# Designing a minibinder against a Spirochaetota oxidoreductase domain

The target is an oxidoreductase molybdopterin-binding domain-containing protein from Spirochaetota.

Target sequence: MYGQEYVSNSIAVHGEVATPRTFSYVELLTRPQVTVEGYVKLCGSGKVKDVPRTISGVLLRDLLDEARIWLDEHEGPNLTYVVATGKDGYKALFSWHELFNSPAGEGVIVALTKDGAPLGMDEGRLCLVSTRDERPGPRRIRYLSSVEVRRI

Starting binder sequence: SEFAKQIANLSEIIRELERVLRRFIRKGAPRSLINMTRRLIAAFRAERREARREQREERRRQRRRQ

The two are predicted to dock like this:
Amino acid sequence: MYGQEYVSNSIAVHGEVATPRTFSYVELLTRPQVTVEGYVKLCGSGKVKDVPRTISGVLLRDLLDEARIWLDEHEGPNLTYVVATGKDGYKALFSWHELFNSPAGEGVIVALTKDGAPLGMDEGRLCLVSTRDERPGPRRIRYLSSVEVRRI
Amino acid sequence: SEFAKQIANLSEIIRELERVLRRFIRKGAPRSLINMTRRLIAAFRAERREARREQREERRRQRRRQ
């Protein structure tokens, strides 16, 4: 559906951070990788048995740590959230507590490879996955290009 | 063209990965990291070869229609 202009080769981490950063695909590859084995995408009501997939990438919270979320306010963590946006305009929201104060955050990954190969053009080189969601599809961000720290 | 943009994007990533691979080898990075980087370069090169083939096919189709 989307053309080459939607492929993302970098992500911008910005907003309420002390050190806004842009991370290229290759810069992300040099960071510690988290691997999730046995990732299976269920097709609707079909009985297709997918081959388990191995996804590897960088924890989103590690990138936010590099950008240094500014929490000067007394209630900063409670009012802080992160909006991830793909080049197709699709968005997902994560609270500070989800990322830094919950098991869920251990599974929010900027995916670089699937089964040892780069992500395909239909995923856009960089894809955000929330692997510990009971249904990961809704917060999957293809063509990931922007991660913005916001405050209520 | 769409293929031209794809080829340019792939070429940039390949060049950057080749620079990183040389650094990893020079610094004695773990073998698994070096091998992964080589595999990624090979995968992007294969994708670029296919994009170049598709670009040639598109150009042939356009000439026949004219």

All structures here are computed, and each change in binding reflects how a prediction rates the mutant's interface, not a measurement.

Mutant 1. Changing E to L at position 2 and E to H at position 16, both in the binder's first helix, is expected to reduce affinity sharply. In the parent sequence, E2 rests against target G3 and Q4 and hydrogen bonds to the Q4 backbone, while E16 lies on target V26. Leucine removes a like charge near target E5, but its side chain cannot hydrogen bond. The mutant has no reliable placement, so neither mutation can be singled out, and both are dropped.

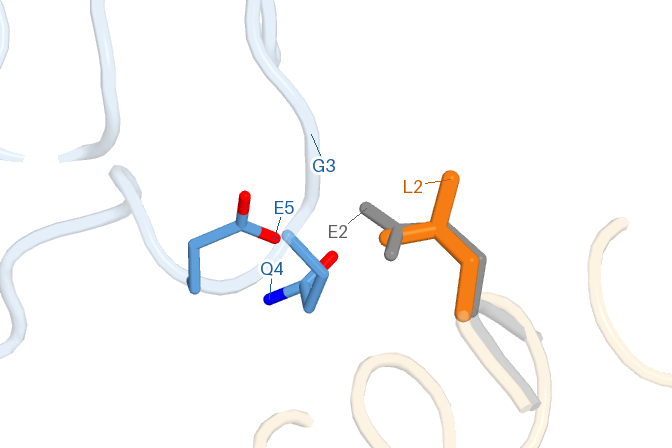
E to L at position 2, overlaid on the earlier pose near target G3, Q4 and E5, with the old side chain gray, the new one orange and target residues blue. Dashes in these pictures mark polar contacts in a single prediction; a bond that most other predictions lack is treated as absent in the text.

Mutant 2. With K to M at position 5 and F to L at position 24, expected affinity is essentially unchanged. Binder K5 leans on target Q4, whereas methionine only grazes target E5. The light touch of binder F24 on target T30 disappears with leucine. Neither original side chain seems decisive here, and the parent sequence stays.

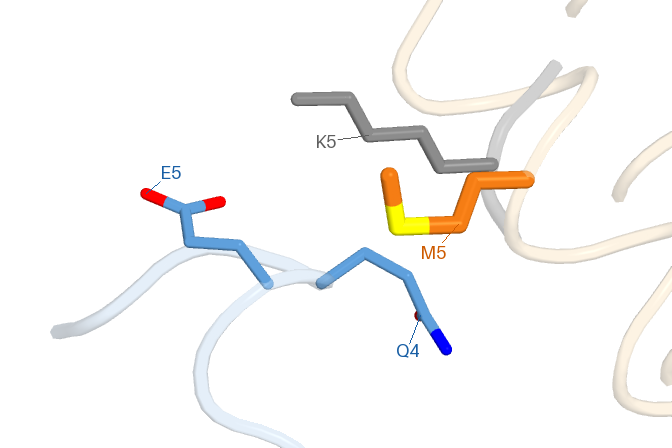
K to M at position 5, with target Q4 and E5.

Mutant 3. I to E at position 13 together with E to D at position 47 is expected to reduce affinity greatly. Binder I13 just reaches target V26 and R125, and E47, on the second helix, forms a salt bridge with R125. The mutations put a charge beside a hydrophobic residue and shorten the bridging side chain. Either could matter, but no dependable pose emerges, and the pair is discarded.

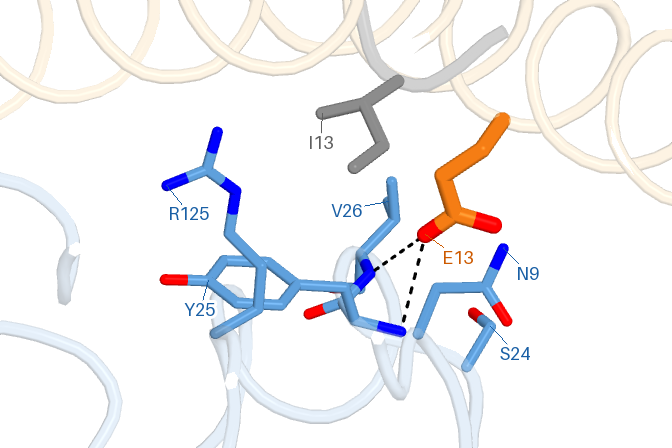
I to E at position 13, with target N9, S24, Y25, V26 and R125.

Mutant 4. The combination of E to Q at position 16 and L to Y at position 40 is expected to enhance affinity. Binder Q16 keeps the contact with target V26, now without a charge. At position 40, leucine sits against target L29 and P118, and the larger tyrosine also reaches T113 on a target strand. Binder F44 gains target L29, although binder V20 leaves V26. Fuller packing and a neutral neighbor for V26 are both plausible reasons, and both mutations enter the parent sequence.

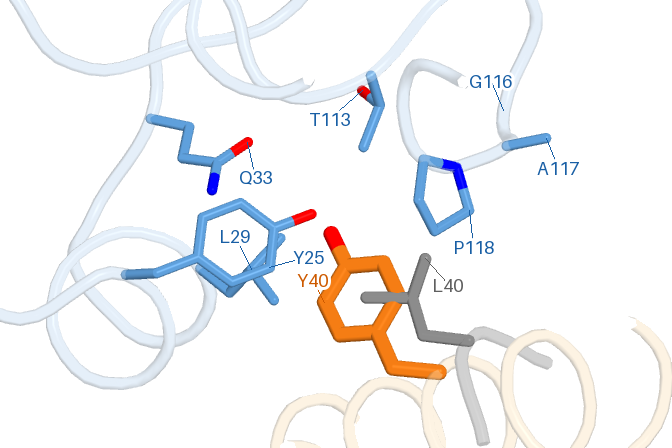
L to Y at position 40, with target Y25, L29, Q33, T113 and P118.

Mutant 5. On its own, E to Y at position 47 is expected to cause a large drop in affinity. The tyrosine lies against target P118 and hydrogen bonds to its backbone, but the salt bridge to target R125 is gone, and binder K5 leaves target Q4. The new contacts apparently cannot replace the charge pair, so E47 stays.

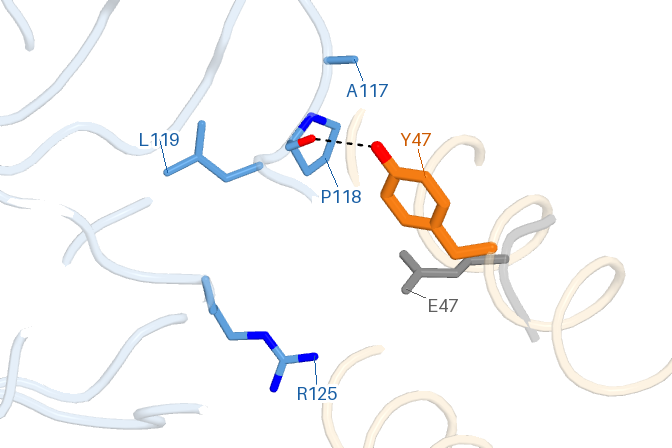
E to Y at position 47, with target A117, P118, L119 and R125.

Mutant 6. I to E at position 13, this time alone, is expected to reduce affinity severely. In the current parent sequence, I13 sits against target Y25, while the mutant cannot be placed with confidence. A carboxylate is costly to strip of water and probably suits this nonpolar spot poorly, which could also account for mutant 3. Isoleucine is retained.

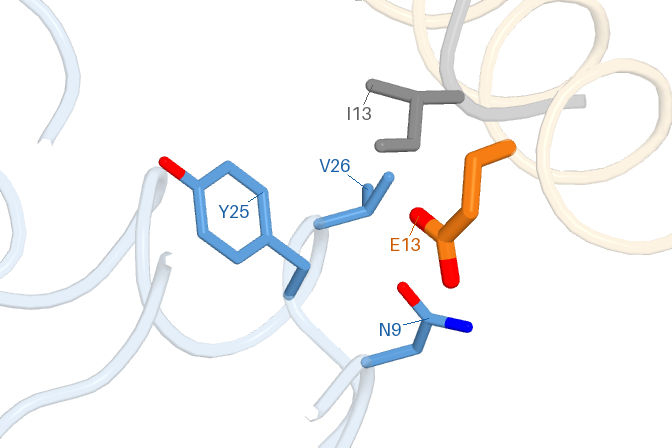
I to E at position 13, with target N9, Y25 and V26.

Mutant 7. Pairing A to E at position 43 with E to D at position 47 is expected to lower affinity steeply, and no trustworthy pose results. Binder A43 normally fits against target P118, one helical turn from the E47 salt bridge. Glutamate would bring bulk and charge to the proline ring, though its effect cannot be separated here from that of the shorter acid at 47. Neither is kept.

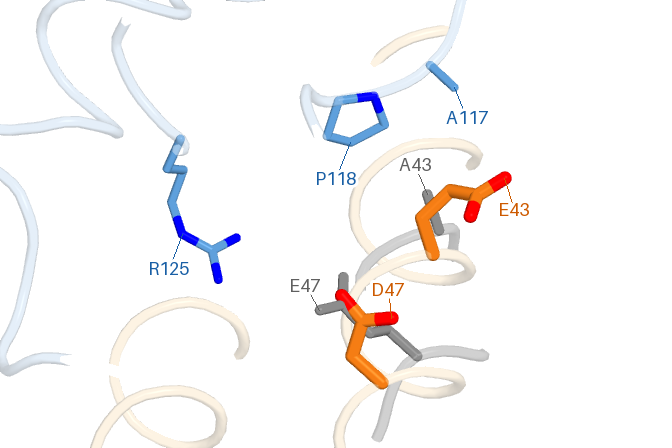
A to E at position 43 and E to D at position 47, with target A117, P118 and R125.

Mutant 8. N to W at position 9, along with Y to F at position 40, is expected to enhance affinity greatly. Binder N9 only skims the target's Q4, V7 and N9. Tryptophan spreads across target Q4, V7, Y25 and R125 and hydrogen bonds to target N9, as suits a broad ring with its own donor group. Binder F40 keeps the tyrosine's partners, I13 gains target V26 and L17 gains target L29, while Q6 leaves target Q4. The contacts point to tryptophan as the likelier cause, and both mutations are carried forward.

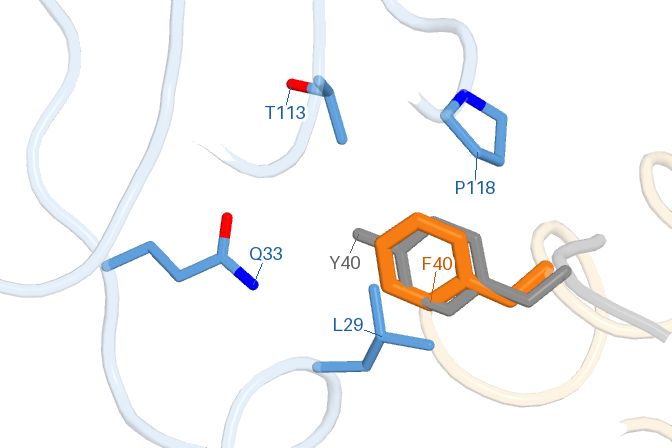
Y to F at position 40, with target L29, Q33, T113 and P118.

Mutant 9. Little change in affinity is expected from F to L at position 44 plus E to D at position 47. Binder F44 spans target Y25, L29 and P118, and leucine keeps only P118. Binder F40 shifts from target T113 to Y25, perhaps compensating. D47 still bridges to target R125, so aspartate can serve in this background, which casts more suspicion on the other mutations in mutants 3 and 7. The parent sequence is unchanged.

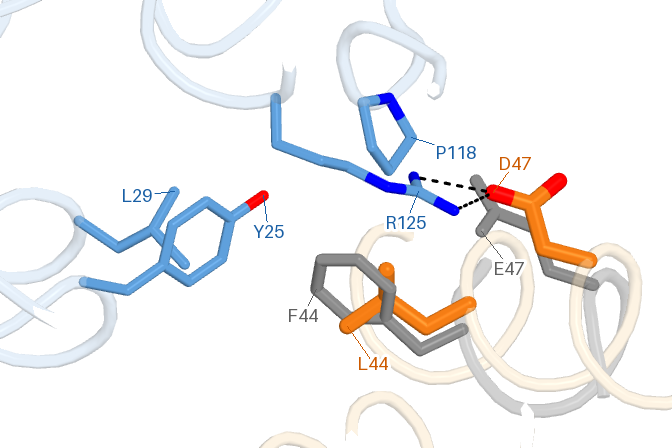
F to L at position 44 and E to D at position 47, with target Y25, L29, P118 and R125.

Mutant 10. Introducing T to Y at position 37 and A to F at position 43 is expected to reduce affinity substantially. Binder T37 only brushes target T30, whereas tyrosine lies on L29, and F43 meets target P118 as alanine did. Farther away, binder E2 loses its hydrogen bond to target Q4, and K5 and W9 leave that residue too. The added bulk on the second helix may unseat the first, and both mutations are dropped.

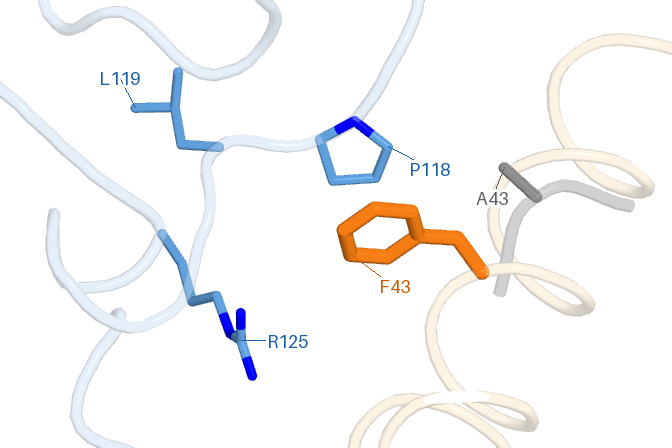
A to F at position 43, with target P118, L119 and R125.

Mutant 11. R to A at position 26 and F to Y at position 40 leave expected affinity about where it was. Binder position 26 makes no lasting contact with either side chain. Y40 meets target L29, T113 and P118 just as phenylalanine does, though binder L17 loses L29. The hydroxyl seems to matter little, which favors tryptophan as the source of the gain in mutant 8. The parent sequence keeps R26 and F40.

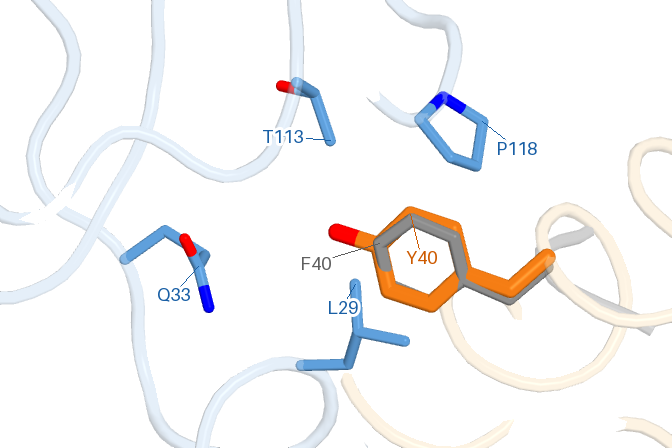
F to Y at position 40, with target L29, Q33, T113 and P118.

Mutant 12. When W to G at position 9 accompanies F to Y at position 40, a major reduction in affinity is expected. Glycine retains none of the tryptophan's contacts and is a poor helix former. Binder Y40 holds target L29 and T113 but not P118, while binder E2 leaves target G3 and I13 leaves V26. Since tyrosine is tolerated in mutant 11, the missing tryptophan is the probable cause. The mutant is set aside.

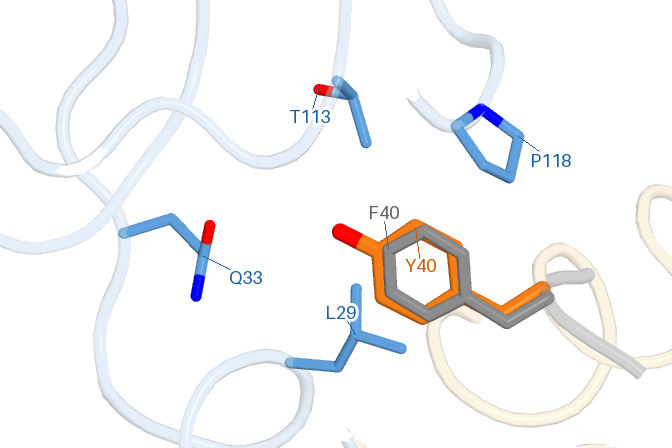
F to Y at position 40, with target L29, Q33, T113 and P118.

Mutant 13. The single mutation M to Q at position 36 is expected to enhance affinity. In the parent sequence, methionine simply rests on target T30. Glutamine hydrogen bonds to the backbone of target L29 and R31 and lies against Q33, and binder L33 gains target R31 and P32. The target's helix gives way to a loop here, and an amide probably satisfies exposed backbone groups that methionine cannot. Q36 joins the parent sequence.

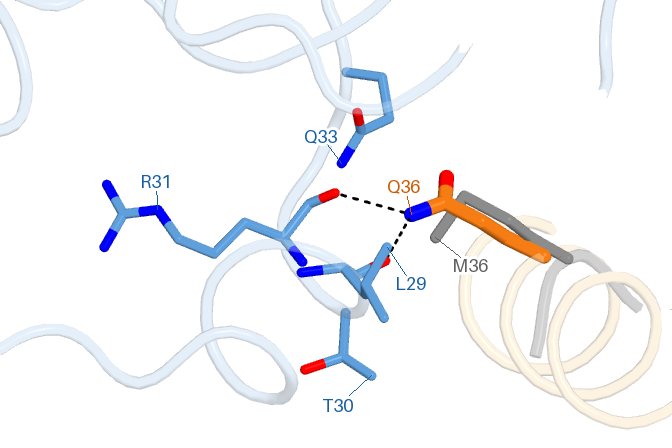
M to Q at position 36, with target L29, T30, R31 and Q33.

Mutant 14. Replacing L with R at position 10 and L with D at position 17 is expected to reduce affinity markedly. Binder L10 only grazes target R125, and arginine finds no stable partner. Binder L17 covers target V26 and L29, but the mutant docks differently, with D17 hydrogen bonding to target N9 and pairing with R125. Those polar contacts seem a poor exchange for the hydrophobic fit, and both leucines stay.

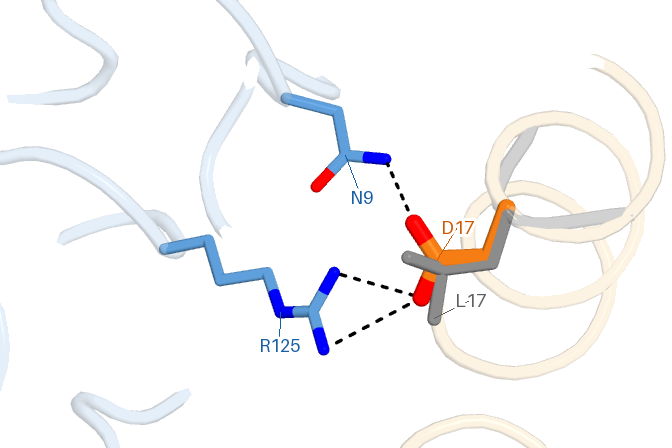
L to D at position 17, with the old binder overlaid on the new pose beside target N9 and R125.

Mutant 15. V to T at position 20 with L to I at position 33 is expected to have no appreciable effect on affinity. Threonine is shaped much like valine and keeps its contact with target T30. Binder I33 holds target P32 but gives up R31. This edge appears to tolerate conservative swaps, and the parent sequence stands.

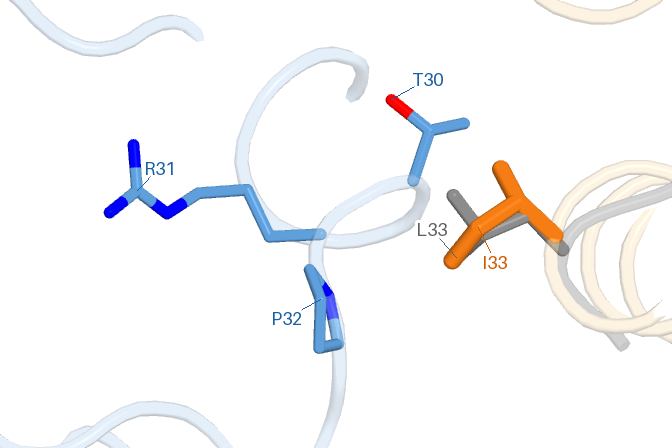
L to I at position 33, with target T30, R31 and P32.

Mutant 16. Expected affinity holds roughly steady with Q to N at position 16 and F to M at position 40. The shorter amide still reaches target V26, and methionine meets target L29, T113 and P118 as the ring does. Position 40 may therefore need a long, largely nonpolar side chain more than an aromatic one. Neither mutation is adopted.

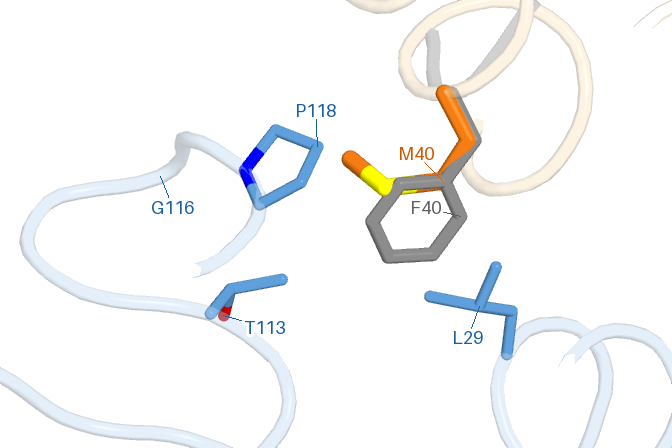
F to M at position 40, with target L29, T113, G116 and P118.

Mutant 17. W to G at position 9 combined with Q to G at position 16 is expected to reduce affinity heavily. The glycines make only faint contact with target N9 and V26, respectively. The binder shifts, with its I13 leaving target V26, L17 leaving L29 and F24 leaving T30. This agrees with mutant 12 on the value of tryptophan, though the glycines may also loosen the helix. Both are discarded.

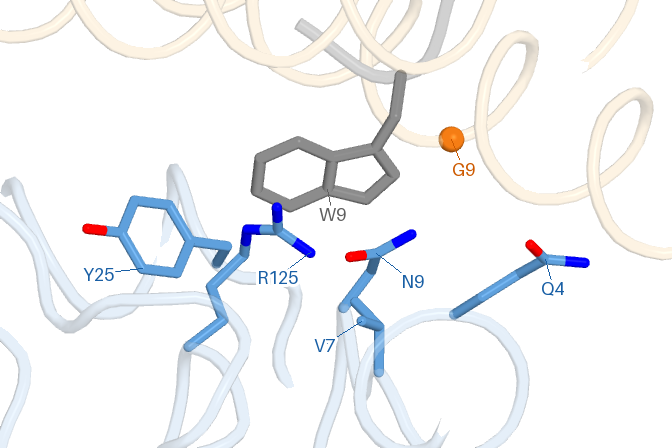
W to G at position 9, with target Q4, V7, N9, Y25 and R125.

Mutant 18. Together, L to I at position 17 and E to S at position 47 are expected to reduce affinity. Isoleucine keeps the leucine's contacts with target V26 and L29, but serine touches target P118 in place of the salt bridge to R125. The pose shifts, and binder E2 loses its hydrogen bond to target Q4. As in mutant 5, the missing acid is the likelier explanation, and the parent sequence is retained.

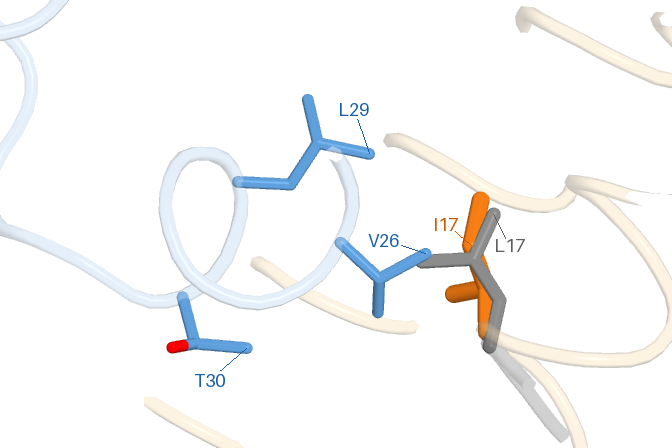
L to I at position 17, with target V26, L29 and T30.

The best design overall is mutant 13, which has a confidently modelled interface and a far higher expected affinity than the starting binder. It carries N to W at position 9, E to Q at position 16, M to Q at position 36 and L to F at position 40.

Final binder sequence: SEFAKQIAWLSEIIRQLERVLRRFIRKGAPRSLINQTRRFIAAFRAERREARREQREERRRQRRRQ

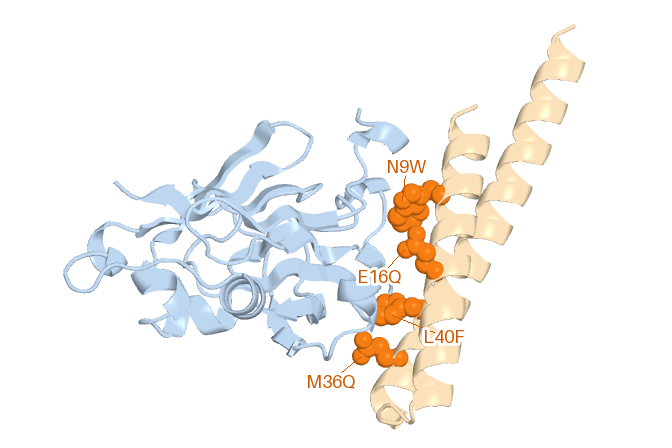
The whole final complex, with the target pale blue, the binder pale orange and the side chains that differ from the start as orange spheres.

The predictions favor a hydrophobic center with well-placed polar contacts around it. On the binder's first helix, that means tryptophan at 9 against target Q4, V7, N9, Y25 and R125, and nonpolar residues at 13 and 17 over target Y25, V26 and L29. A neutral amide suits position 16, and E2 supplies a hydrogen bond to the target Q4 backbone. On the second helix, they favor glutamine at 36 for the backbone of target L29 and R31, and phenylalanine, tyrosine or methionine at 40 between target L29, T113 and P118. Alanine at 43 and a hydrophobic residue at 44 meet target P118, and an acid at 47 pairs with target R125.

The predictions argue against a negative charge at binder position 13, glycine at 9 and loss of the acid at 47. They also disfavor charges at 10 and 17 and larger side chains at 37 and 43, although those appear only in paired mutations.